Designing a minibinder against isopentenyl-diphosphate Delta-isomerase

A tryptophan on a surface loop is the most distinctive residue of this site on bacterial isopentenyl-diphosphate Delta-isomerase. The site also includes a phenylalanine and a proline on strands, along with several asparagines and glutamates. The binder has 65 residues and three helices. All structures and effects on binding described here are computed predictions, not laboratory measurements.

Target sequence: MTIFIPAWNNGTLEPIEKLEVHRRGLKHKAISIFVFCGGKLLIQQRASNKYHSPELWANSCCSHPNWGENSEDCSNRRIFEELGLKNLELRFIDQIEYKANVGSELIEHEVVDCFSALCQTTPKIKMNPEEVKNYAWADIEQLRQDVKQSPTKYTQWFKIYLNEHFEKLFVCQ

Starting binder: QHHYKALNAEEVALLARVYKRVVPKYGAEGQELSNELILMAKSGASNEEVMARKEAWLDEMEAKQ

The predicted pose of the binder on its target:
């Protein structure tokens, strides 16, 4: 199925086919979600069939809006589709730009709207096995150390978030 | 490699309004139309042609009731 996402092409934001965006390394819009409960972060392991970064661990949900879709609507839709979570109170944290090589000649260059959700009780997770292989509730400091000790377990963007944006994404939540 | 035309500001705004009009109400079928219209515009269709296709599609959806 053809998927068009918002990407900058020659300085103009327009809908571009998702794989073309990553092959050309075009800057594009994305969302990233951080779900916290009891001082722990919900992390996901990407499914084996993902076209880049298969089986690597990342924060709760990362995705791209459809053309015309706002970031909050995209975030609510995708976290439900991937992890079965609904009725989260998303709080916008910040917008972050990063660029990373994600293997197989693919590049993520993203302008990311980041959201947090703080759950009072552990929510019920219902994984979509086509998107997510596993999940866990991770202690943030242990995660930070494990990224340093075993960086190959984690996606490039998750390492960037933990190493370069730790205070705004993980401490002030 | 297939090369589509770049879209201007009026075209991208129209396609965003199409998304907002059809996808929340019609789900996956609305998403298919939104993608079809993006592809039409990138292949050279005018805004008038895009709007005409959207309106015909909406008429078809109402007729299913």
């Amino acid at each position: 199925m053809t998927i068009f996402i918002p990407a900058w092409n020659n300085g103009t934001l327009e809908p571009i086919e998702k794989l073309e965006v990553h092959r050309r390394g075009l800057k594009h819009k994305a969302i990233s979600i951080f779900v916290f409960c009891g001082g722990k972060l919900l992390i996901q392991q990407r499914a084996s069939n993902k076209y880049h970064s298969p089986e690597l661990w990342a924060n709760s949900c990362c995705s791209h809006p459809n053309w015309g879709e706002n970031s909050e609507d995209c975030s609510n839709r995708r976290i439900f589709e991937e992890l079965g979570l609904k009725n989260l109170e998303l709080r916008f944290i910040d917008q972050i730009e990063y660029k990373a090589n994600v293997g197989s000649e693919l590049i993520e260059h993203e302008v990311v709207d980041c959201f947090s959700a703080l759950c009072q009780t552990t929510p019920k997770i219902k994984m979509n096995p086509e998107e997510v292989k596993n999940y866990a509730w991770a202690d943030i400091e242990q995660l930070r150390q494990d990224v340093k000790q075993s960086p190959t377990k984690y996606t490039q963007w998750f390492k960037i978030y933990l190493n370069e944006h730790f205070e705004k994404l993980f401490v002030c939540q | 490699q297939h090369h589509y035309k770049a879209l201007n500001a009026e075209e991208v705004a129209l396609l965003a309004r199409v998304y907002k009009r059809v996808v929340p109400k019609y789900g996956a079928e609305g998403q298919e139309l939104s993608n079809e219209l993006i592809l039409m515009a990138k292949s050279g269709a005018s805004n008038e042609e895009v709007m005409a296709r959207k309106e015909a599609w909406l008429d078809e959806m109402e007729a299913k009731q």

At the start, the binder's first helix lies along the target's Trp67 loop, and its second helix covers the target's Phe4 and Pro15. Each design is made from the best design so far and compared with it.

The first design changes Leu15 to Tyr and Ala16 to Met in the first helix, and Lys42 to Trp in the second. Predicted affinity falls sharply. Originally, Leu15 grazes the target's Pro15 and Trp67, and Ala16 rests against Trp67. Lys42 lies on the target's Phe4, forms a salt bridge with Glu14 and hydrogen bonds to the Pro15 backbone. The variant cannot be placed reliably. All three replacements are larger, so crowding is plausible, but none can be singled out.

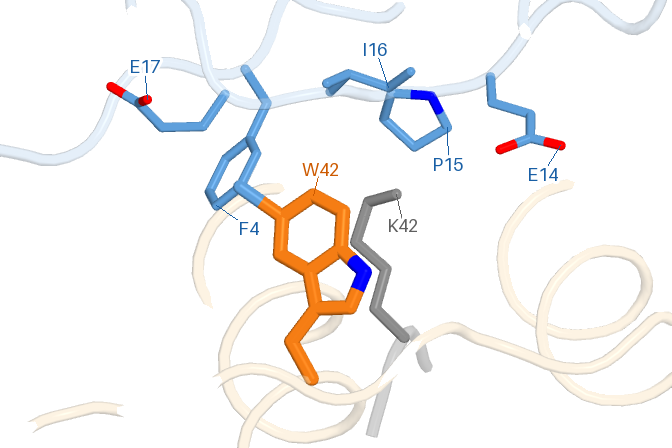
Lys42 to Trp, with the old side chain in gray, the new one in orange, and target residues Phe4, Glu14, Pro15, Ile16 and Glu17 in blue. Here and below, any dashes link polar atoms that lie close in one sampled model; some don't hold up in repeat predictions, and the text doesn't count them.

Changing Gln31 to Glu, in the second helix, is predicted to weaken binding. Both side chains hydrogen bond to the target's Asn66, and the glutamate also leans against it, while the binder's Ala16 loses contact with Trp67. That loss may be responsible, or a negative charge may be unwelcome near the target's Glu69 and Glu81.

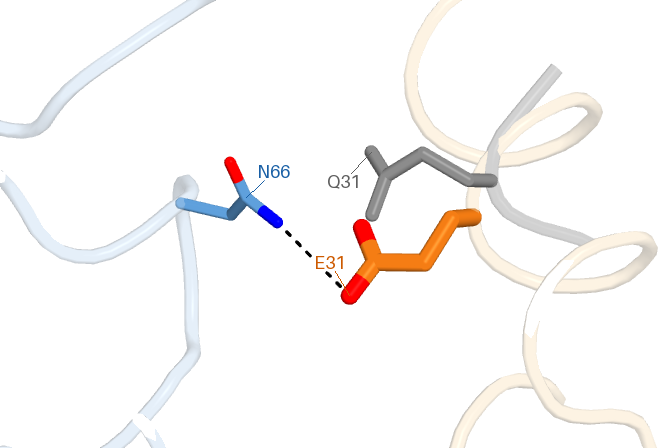
Gln31 to Glu, beside the target's Asn66.

The next design combines Leu7 to Phe, in the loop before the first helix, with Gln31 to His and Ile38 to Met in the second helix. It is a much poorer predicted binder. In the starting design, Leu7 and Ile38 both meet the target's Pro15, Ile38 also reaches Phe4, and Gln31 bonds to Asn66. No dependable complex emerges for the variant, so a disturbed nonpolar fit cannot be told apart from a lost hydrogen bond.

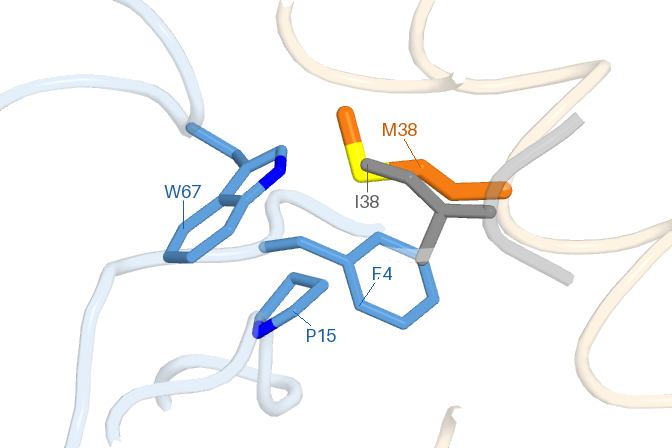
Ile38 to Met, with the target's Phe4, Pro15 and Trp67.

Ala6 to Arg in the loop, Tyr19 to Phe in the first helix and Asp59 to Glu in the third together bring a predicted gain. Where alanine only brushes the target's Glu14, arginine forms a salt bridge with it, lies against Asn9 and bonds to the Asn9 backbone. Phe19 covers the target from Asn66 to Glu69, as tyrosine does, and position 59 has no lasting contact either way. Elsewhere, the binder's Val12 shifts from Glu14 to Pro15, Lys42 gives up its salt bridge, and Gln31 loses its bond to Asn66. The credit cannot be divided here, and all three changes are carried forward.

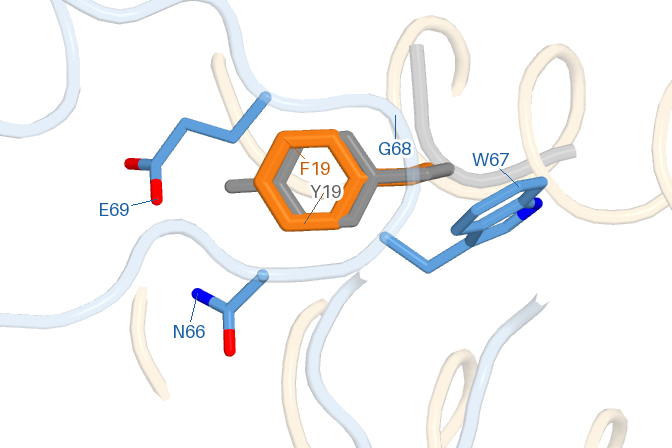
Tyr19 to Phe, with the target's Asn66, Trp67, Gly68 and Glu69.

On this new background, Gln31 to Tyr produces a large predicted loss. The glutamine now only skims the target's Asn66, Arg77 and Glu81, yet with tyrosine the binder finds no convincing placement. A bulky ring may fit poorly among these polar side chains.

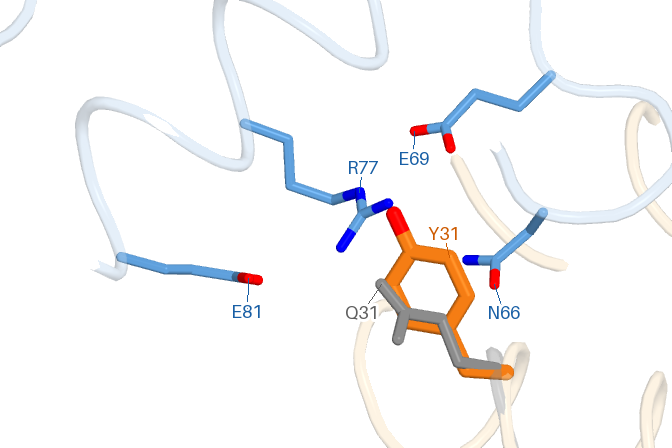
Gln31 to Tyr, with the target's Asn66, Glu69, Arg77 and Glu81.

With Lys42 changed to Val, predicted affinity falls steeply. Valine still touches the target's Phe4 but has no amine to bond to the Pro15 backbone, and the binder's Val12 also loses contact with Pro15. This suggests that lysine's polar tip matters even without the salt bridge.

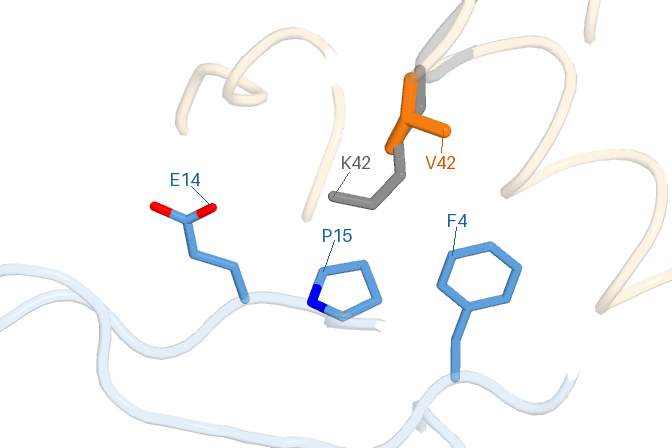
Lys42 to Val, with the target's Phe4, Glu14 and Pro15.

Leu15 to Val and Ala16 to Met, made alongside Asn35 to Asp in the second helix, are predicted to weaken binding greatly. Beforehand, Leu15 and Ala16 sit by the target's Trp67, while Asn35 lies against Phe4 and hydrogen bonds to the Thr2 backbone. The variant has no trustworthy arrangement on the target. Aspartate lacks the amide's hydrogen bond donor, which is one possible cause, and a poorer fit around Trp67 is another.

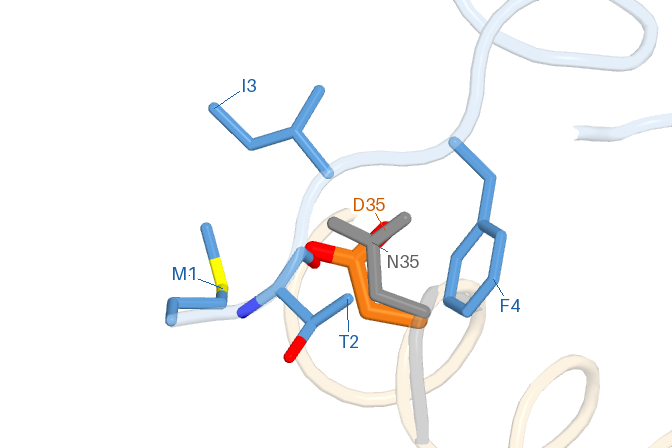
Asn35 to Asp, with the variant laid onto the earlier design's pose beside the target's Met1, Thr2, Ile3 and Phe4.

Changing Gln31 to Pro makes a far poorer predicted binder. The light contacts with the target's Asn66, Arg77 and Glu81 give way to an uncertain placement of the whole binder. Proline has no backbone amide hydrogen and may distort the second helix, which carries the residues facing Phe4.

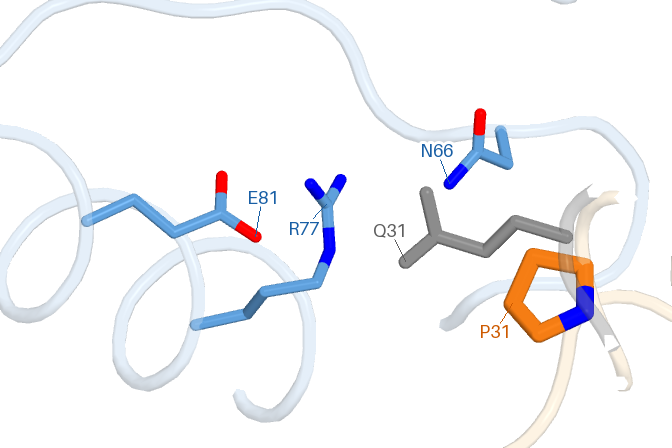
Gln31 to Pro, with the variant superimposed on the earlier design's pose near the target's Asn66, Arg77 and Glu81.

Another design changes Leu7 to Met in the loop, Lys20 to Glu in the first helix and Glu32 to Ile in the second. The predicted loss is large. Before the changes, Leu7 contacts the target's Pro15, Lys20 just reaches Gly68, and Glu32 rests on Met1. The new complex is too uncertain to show which of these separate spots is responsible.

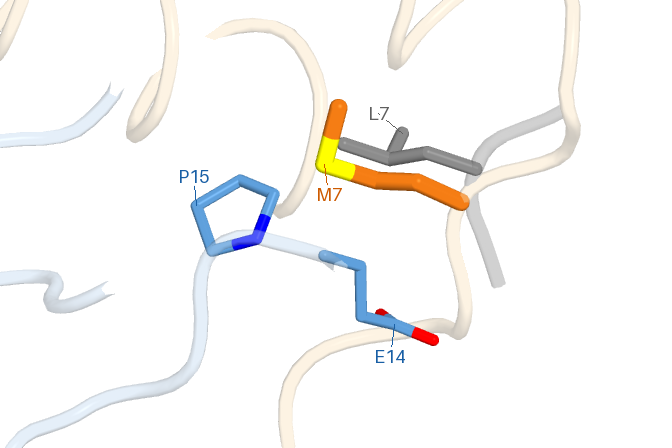
Leu7 to Met, with the target's Glu14 and Pro15.

Gln31 to Glu comes up again, now in the design carrying Arg6, Phe19 and Glu59, and predicted affinity falls sharply. This time the binder cannot be positioned with confidence. Glutamate is nearly the same shape as glutamine, so its charge or its missing donor is the likely problem, despite the target's positive Arg77 nearby.

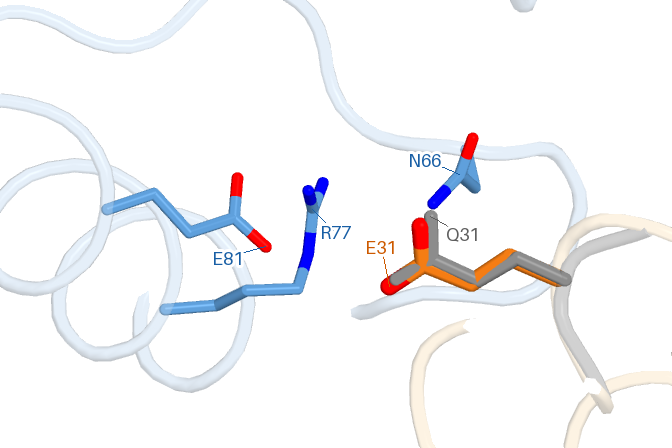
Gln31 to Glu, with the target's Asn66, Arg77 and Glu81.

Returning Arg6 to Ala leaves predicted binding about the same. The salt bridge to the target's Glu14 and the contacts with Asn9 disappear. In apparent compensation, the binder's Leu7 makes a backbone hydrogen bond to Glu14, Val12 touches Glu14 again, and Gln31 regains its bond to Asn66. Arginine therefore seems unnecessary for the earlier gain, however persuasive its contacts look. The best design so far still keeps Arg6.

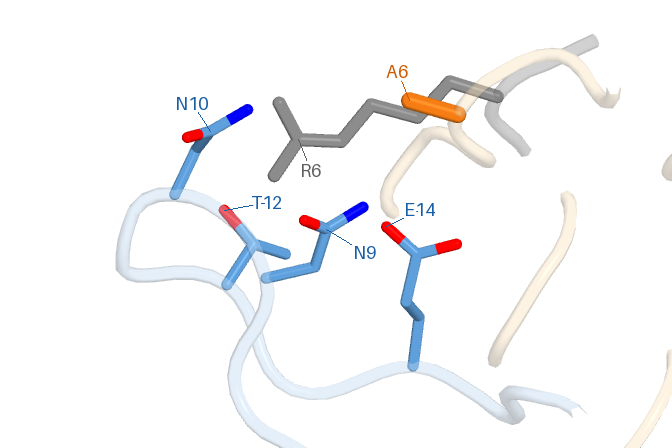
Arg6 to Ala, with the target's Asn9, Asn10, Thr12 and Glu14.

A design with Arg6 to Pro, Phe19 to Ile and, in the second helix, Leu39 to Val is a much poorer predicted binder. Ile19 reaches only the target's Trp67, whereas the flat ring spans Asn66 to Glu69. The binder's Val12 loses its backbone bond to Trp67 and its contact with Pro15. Pro6 hardly reaches Glu14, which pairs with Lys42 again, and Val39 stays on Phe4. Reduced coverage of the Trp67 loop is a reasonable explanation, though the changes are not separated.

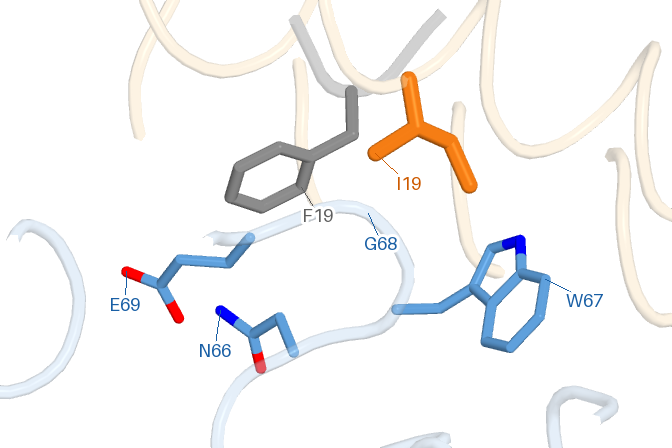
Phe19 to Ile, with the target's Asn66, Trp67, Gly68 and Glu69.

Val12 to Leu, Ala16 to Asp and Phe19 to Tyr, all in the first helix, leave predicted affinity essentially unchanged. Leu12 adds contact with the target's Glu14 but lacks the backbone bond to Trp67. Asp16 only grazes Trp67 and Gly68, and Tyr19 misses Asn66. In the binder's second helix, Gln31 engages Asn66 and Ile38 reaches Trp67, while Asn35 slips off Phe4. Gains and losses appear to cancel, and the changes are not kept.

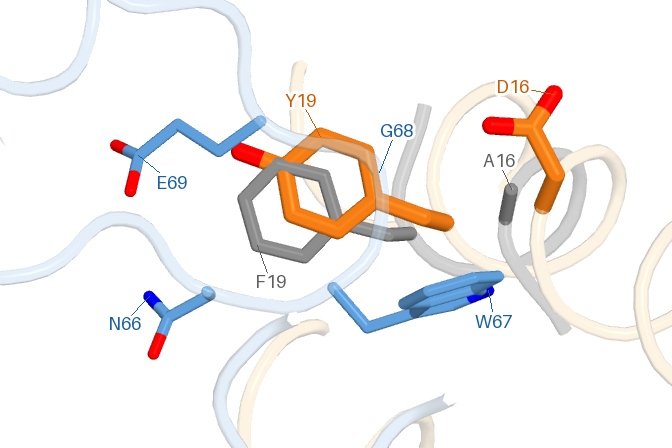
Phe19 to Tyr and Ala16 to Asp, with the target's Asn66, Trp67, Gly68 and Glu69.

Changing Val12 to Met on its own is predicted to strengthen binding greatly. Methionine keeps valine's contacts with the target's Pro15 and Trp67, preserves the backbone bond to Trp67, and extends to Glu14. Around it, the binder's Arg6 settles against Glu14, Lys20 meets Gly68, and Gln31 bonds to Asn66. The longer, flexible side chain probably fills the space between the target's strand and loop better than a short, branched one. This becomes the best design so far.

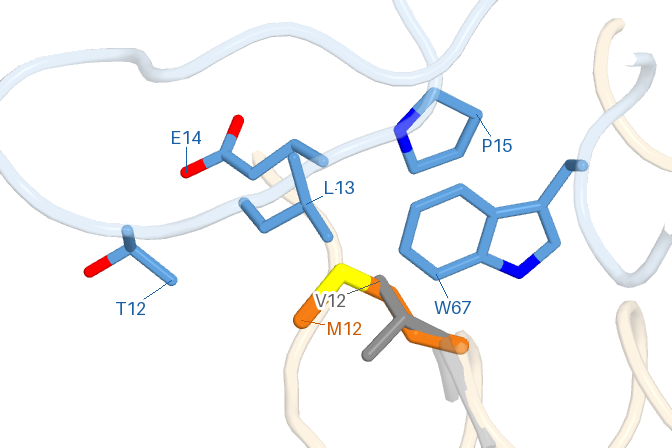
Val12 to Met, with the target's Thr12, Leu13, Glu14, Pro15 and Trp67.

Asn35 to Asp, now made alone, brings a large predicted loss. In the Met12 design, Asn35 lies against the target's Phe4 and hydrogen bonds to its backbone. Aspartate holds no stable contact, and the binder sits differently on the target. Because the two residues are similar in size, the result points to a need for a neutral side chain that can donate a hydrogen bond.

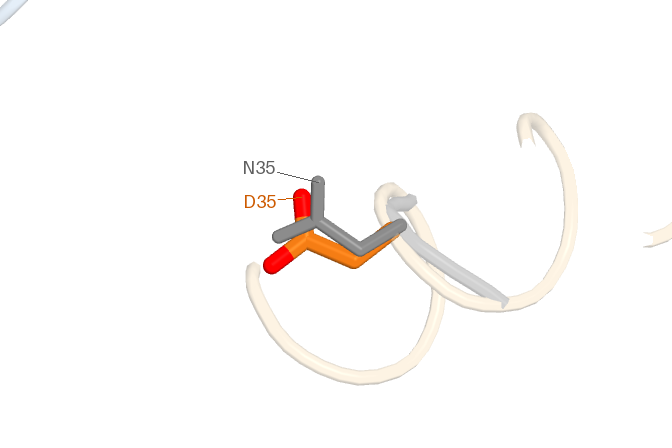
Asn35 to Asp, with the old binder laid onto the new pose and no target residue close enough to draw.

Ala28 to Arg, in the second helix, makes little difference to predicted affinity. Neither side chain engages the target consistently, which may be why so large a change is tolerated. The binder's Gln31 loses its bond to the target's Asn66 at no evident cost. Ala28 stays.

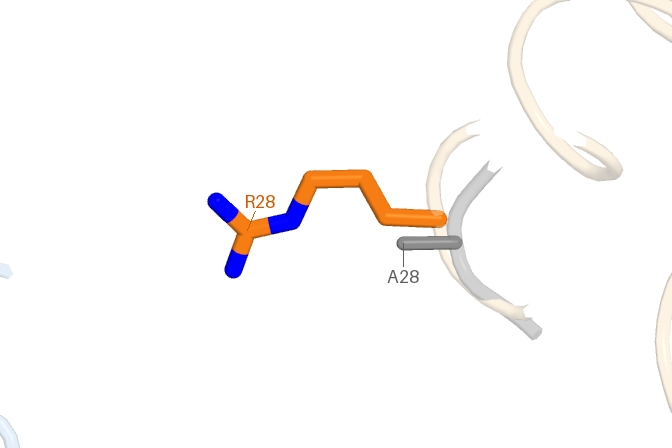
Ala28 to Arg, with no target residue near enough to be shown.

After a change of Leu14 to Met in the binder's first helix, predicted binding holds level. This position has no persistent contact with the target before or after, and one nonpolar side chain presumably stands in for the other. The change is not carried forward.

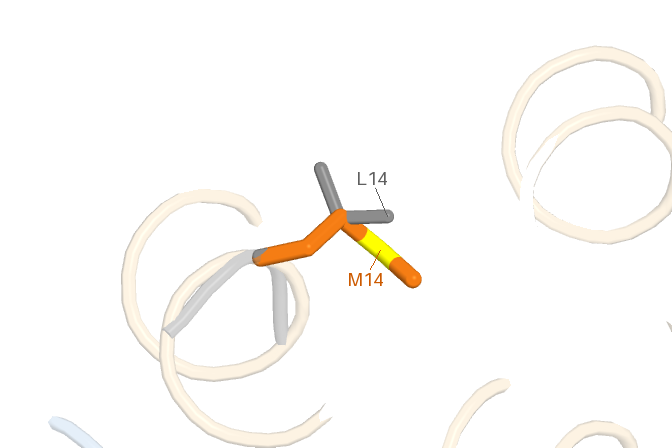
Leu14 to Met, with no target residue within drawing range.

When Lys42 is changed to Phe, predicted affinity falls a long way. The ring contacts the target's Phe4 and Pro15 but cannot supply the hydrogen bond to the Pro15 backbone. The binder's loop also loosens: Leu7 leaves Pro15, and Arg6 loses its bond to Asn9 and its close fit against Glu14. As with valine, nonpolar contact seems a poor substitute for lysine's amine.

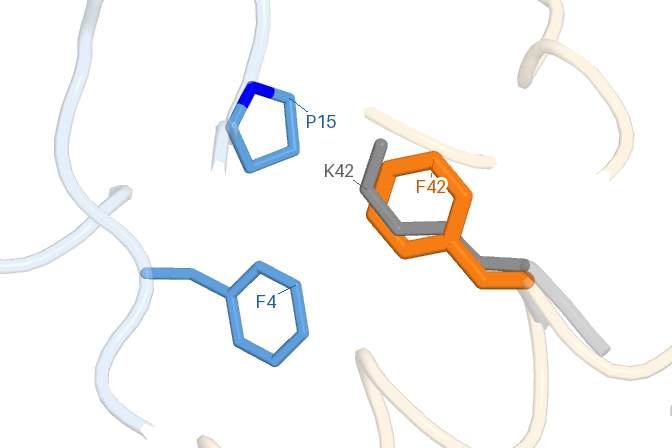
Lys42 to Phe, with the target's Phe4 and Pro15.

Changing Asn35 to Glu is predicted to weaken binding severely. The amide that bonds to the target's Phe4 backbone is replaced by a longer, acidic side chain, and no reliable complex is found. Together with the aspartate result, this suggests that a carboxylate is badly matched to this stretch of backbone at either length.

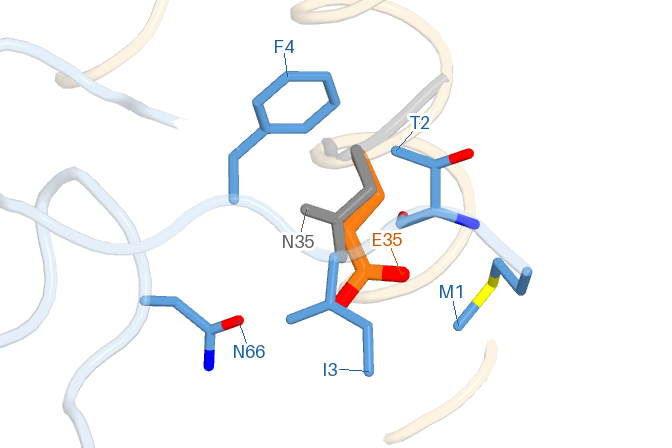
Asn35 to Glu, with the variant laid onto the earlier design's pose beside the target's Met1, Thr2, Ile3, Phe4 and Asn66.

The best design overall carries Ala6 to Arg, Val12 to Met, Tyr19 to Phe and Asp59 to Glu. It is a far better predicted binder than the starting design, and its interface is modelled with confidence.

Final binder: QHHYKRLNAEEMALLARVFKRVVPKYGAEGQELSNELILMAKSGASNEEVMARKEAWLEEMEAKQ

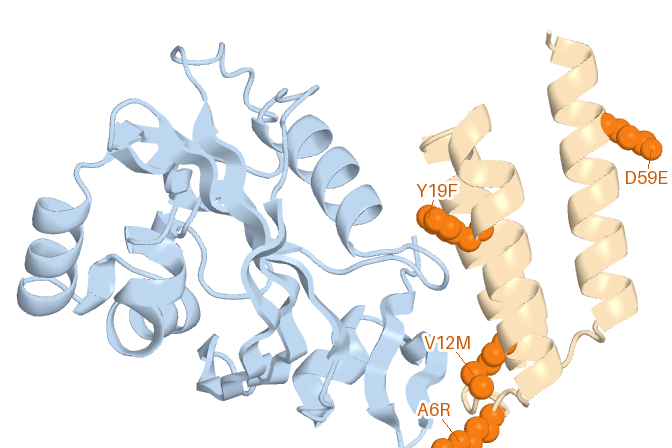
The whole final complex, with the target in pale blue, the binder in pale orange and the side chains that differ from the start as orange spheres.

Against this target, the predictions favor a binder that covers Trp67, Pro15 and Phe4 with nonpolar surface while hydrogen bonding to the nearby backbone. In the first helix, they favor methionine at position 12, which spans the target's Glu14, Pro15 and Trp67 and is the only change to give a predicted gain alone. Position 19 appears to suit an aromatic ring across the Trp67 loop, although it is only varied in combination. The binder's Leu7, Ile38 and Leu39 complete the cover of Pro15 and Phe4. Arginine or alanine serves at position 6, and positions 14 and 28 tolerate the changes tried.

In the second helix, the predictions favor side chains that can donate hydrogen bonds: Gln31 toward the target's Asn66 and Arg77, Asn35 toward the Phe4 backbone, and Lys42 toward the Pro15 backbone. They argue against acidic residues at positions 31 and 35, tyrosine or proline at 31, and trading the lysine at 42 for a nonpolar side chain.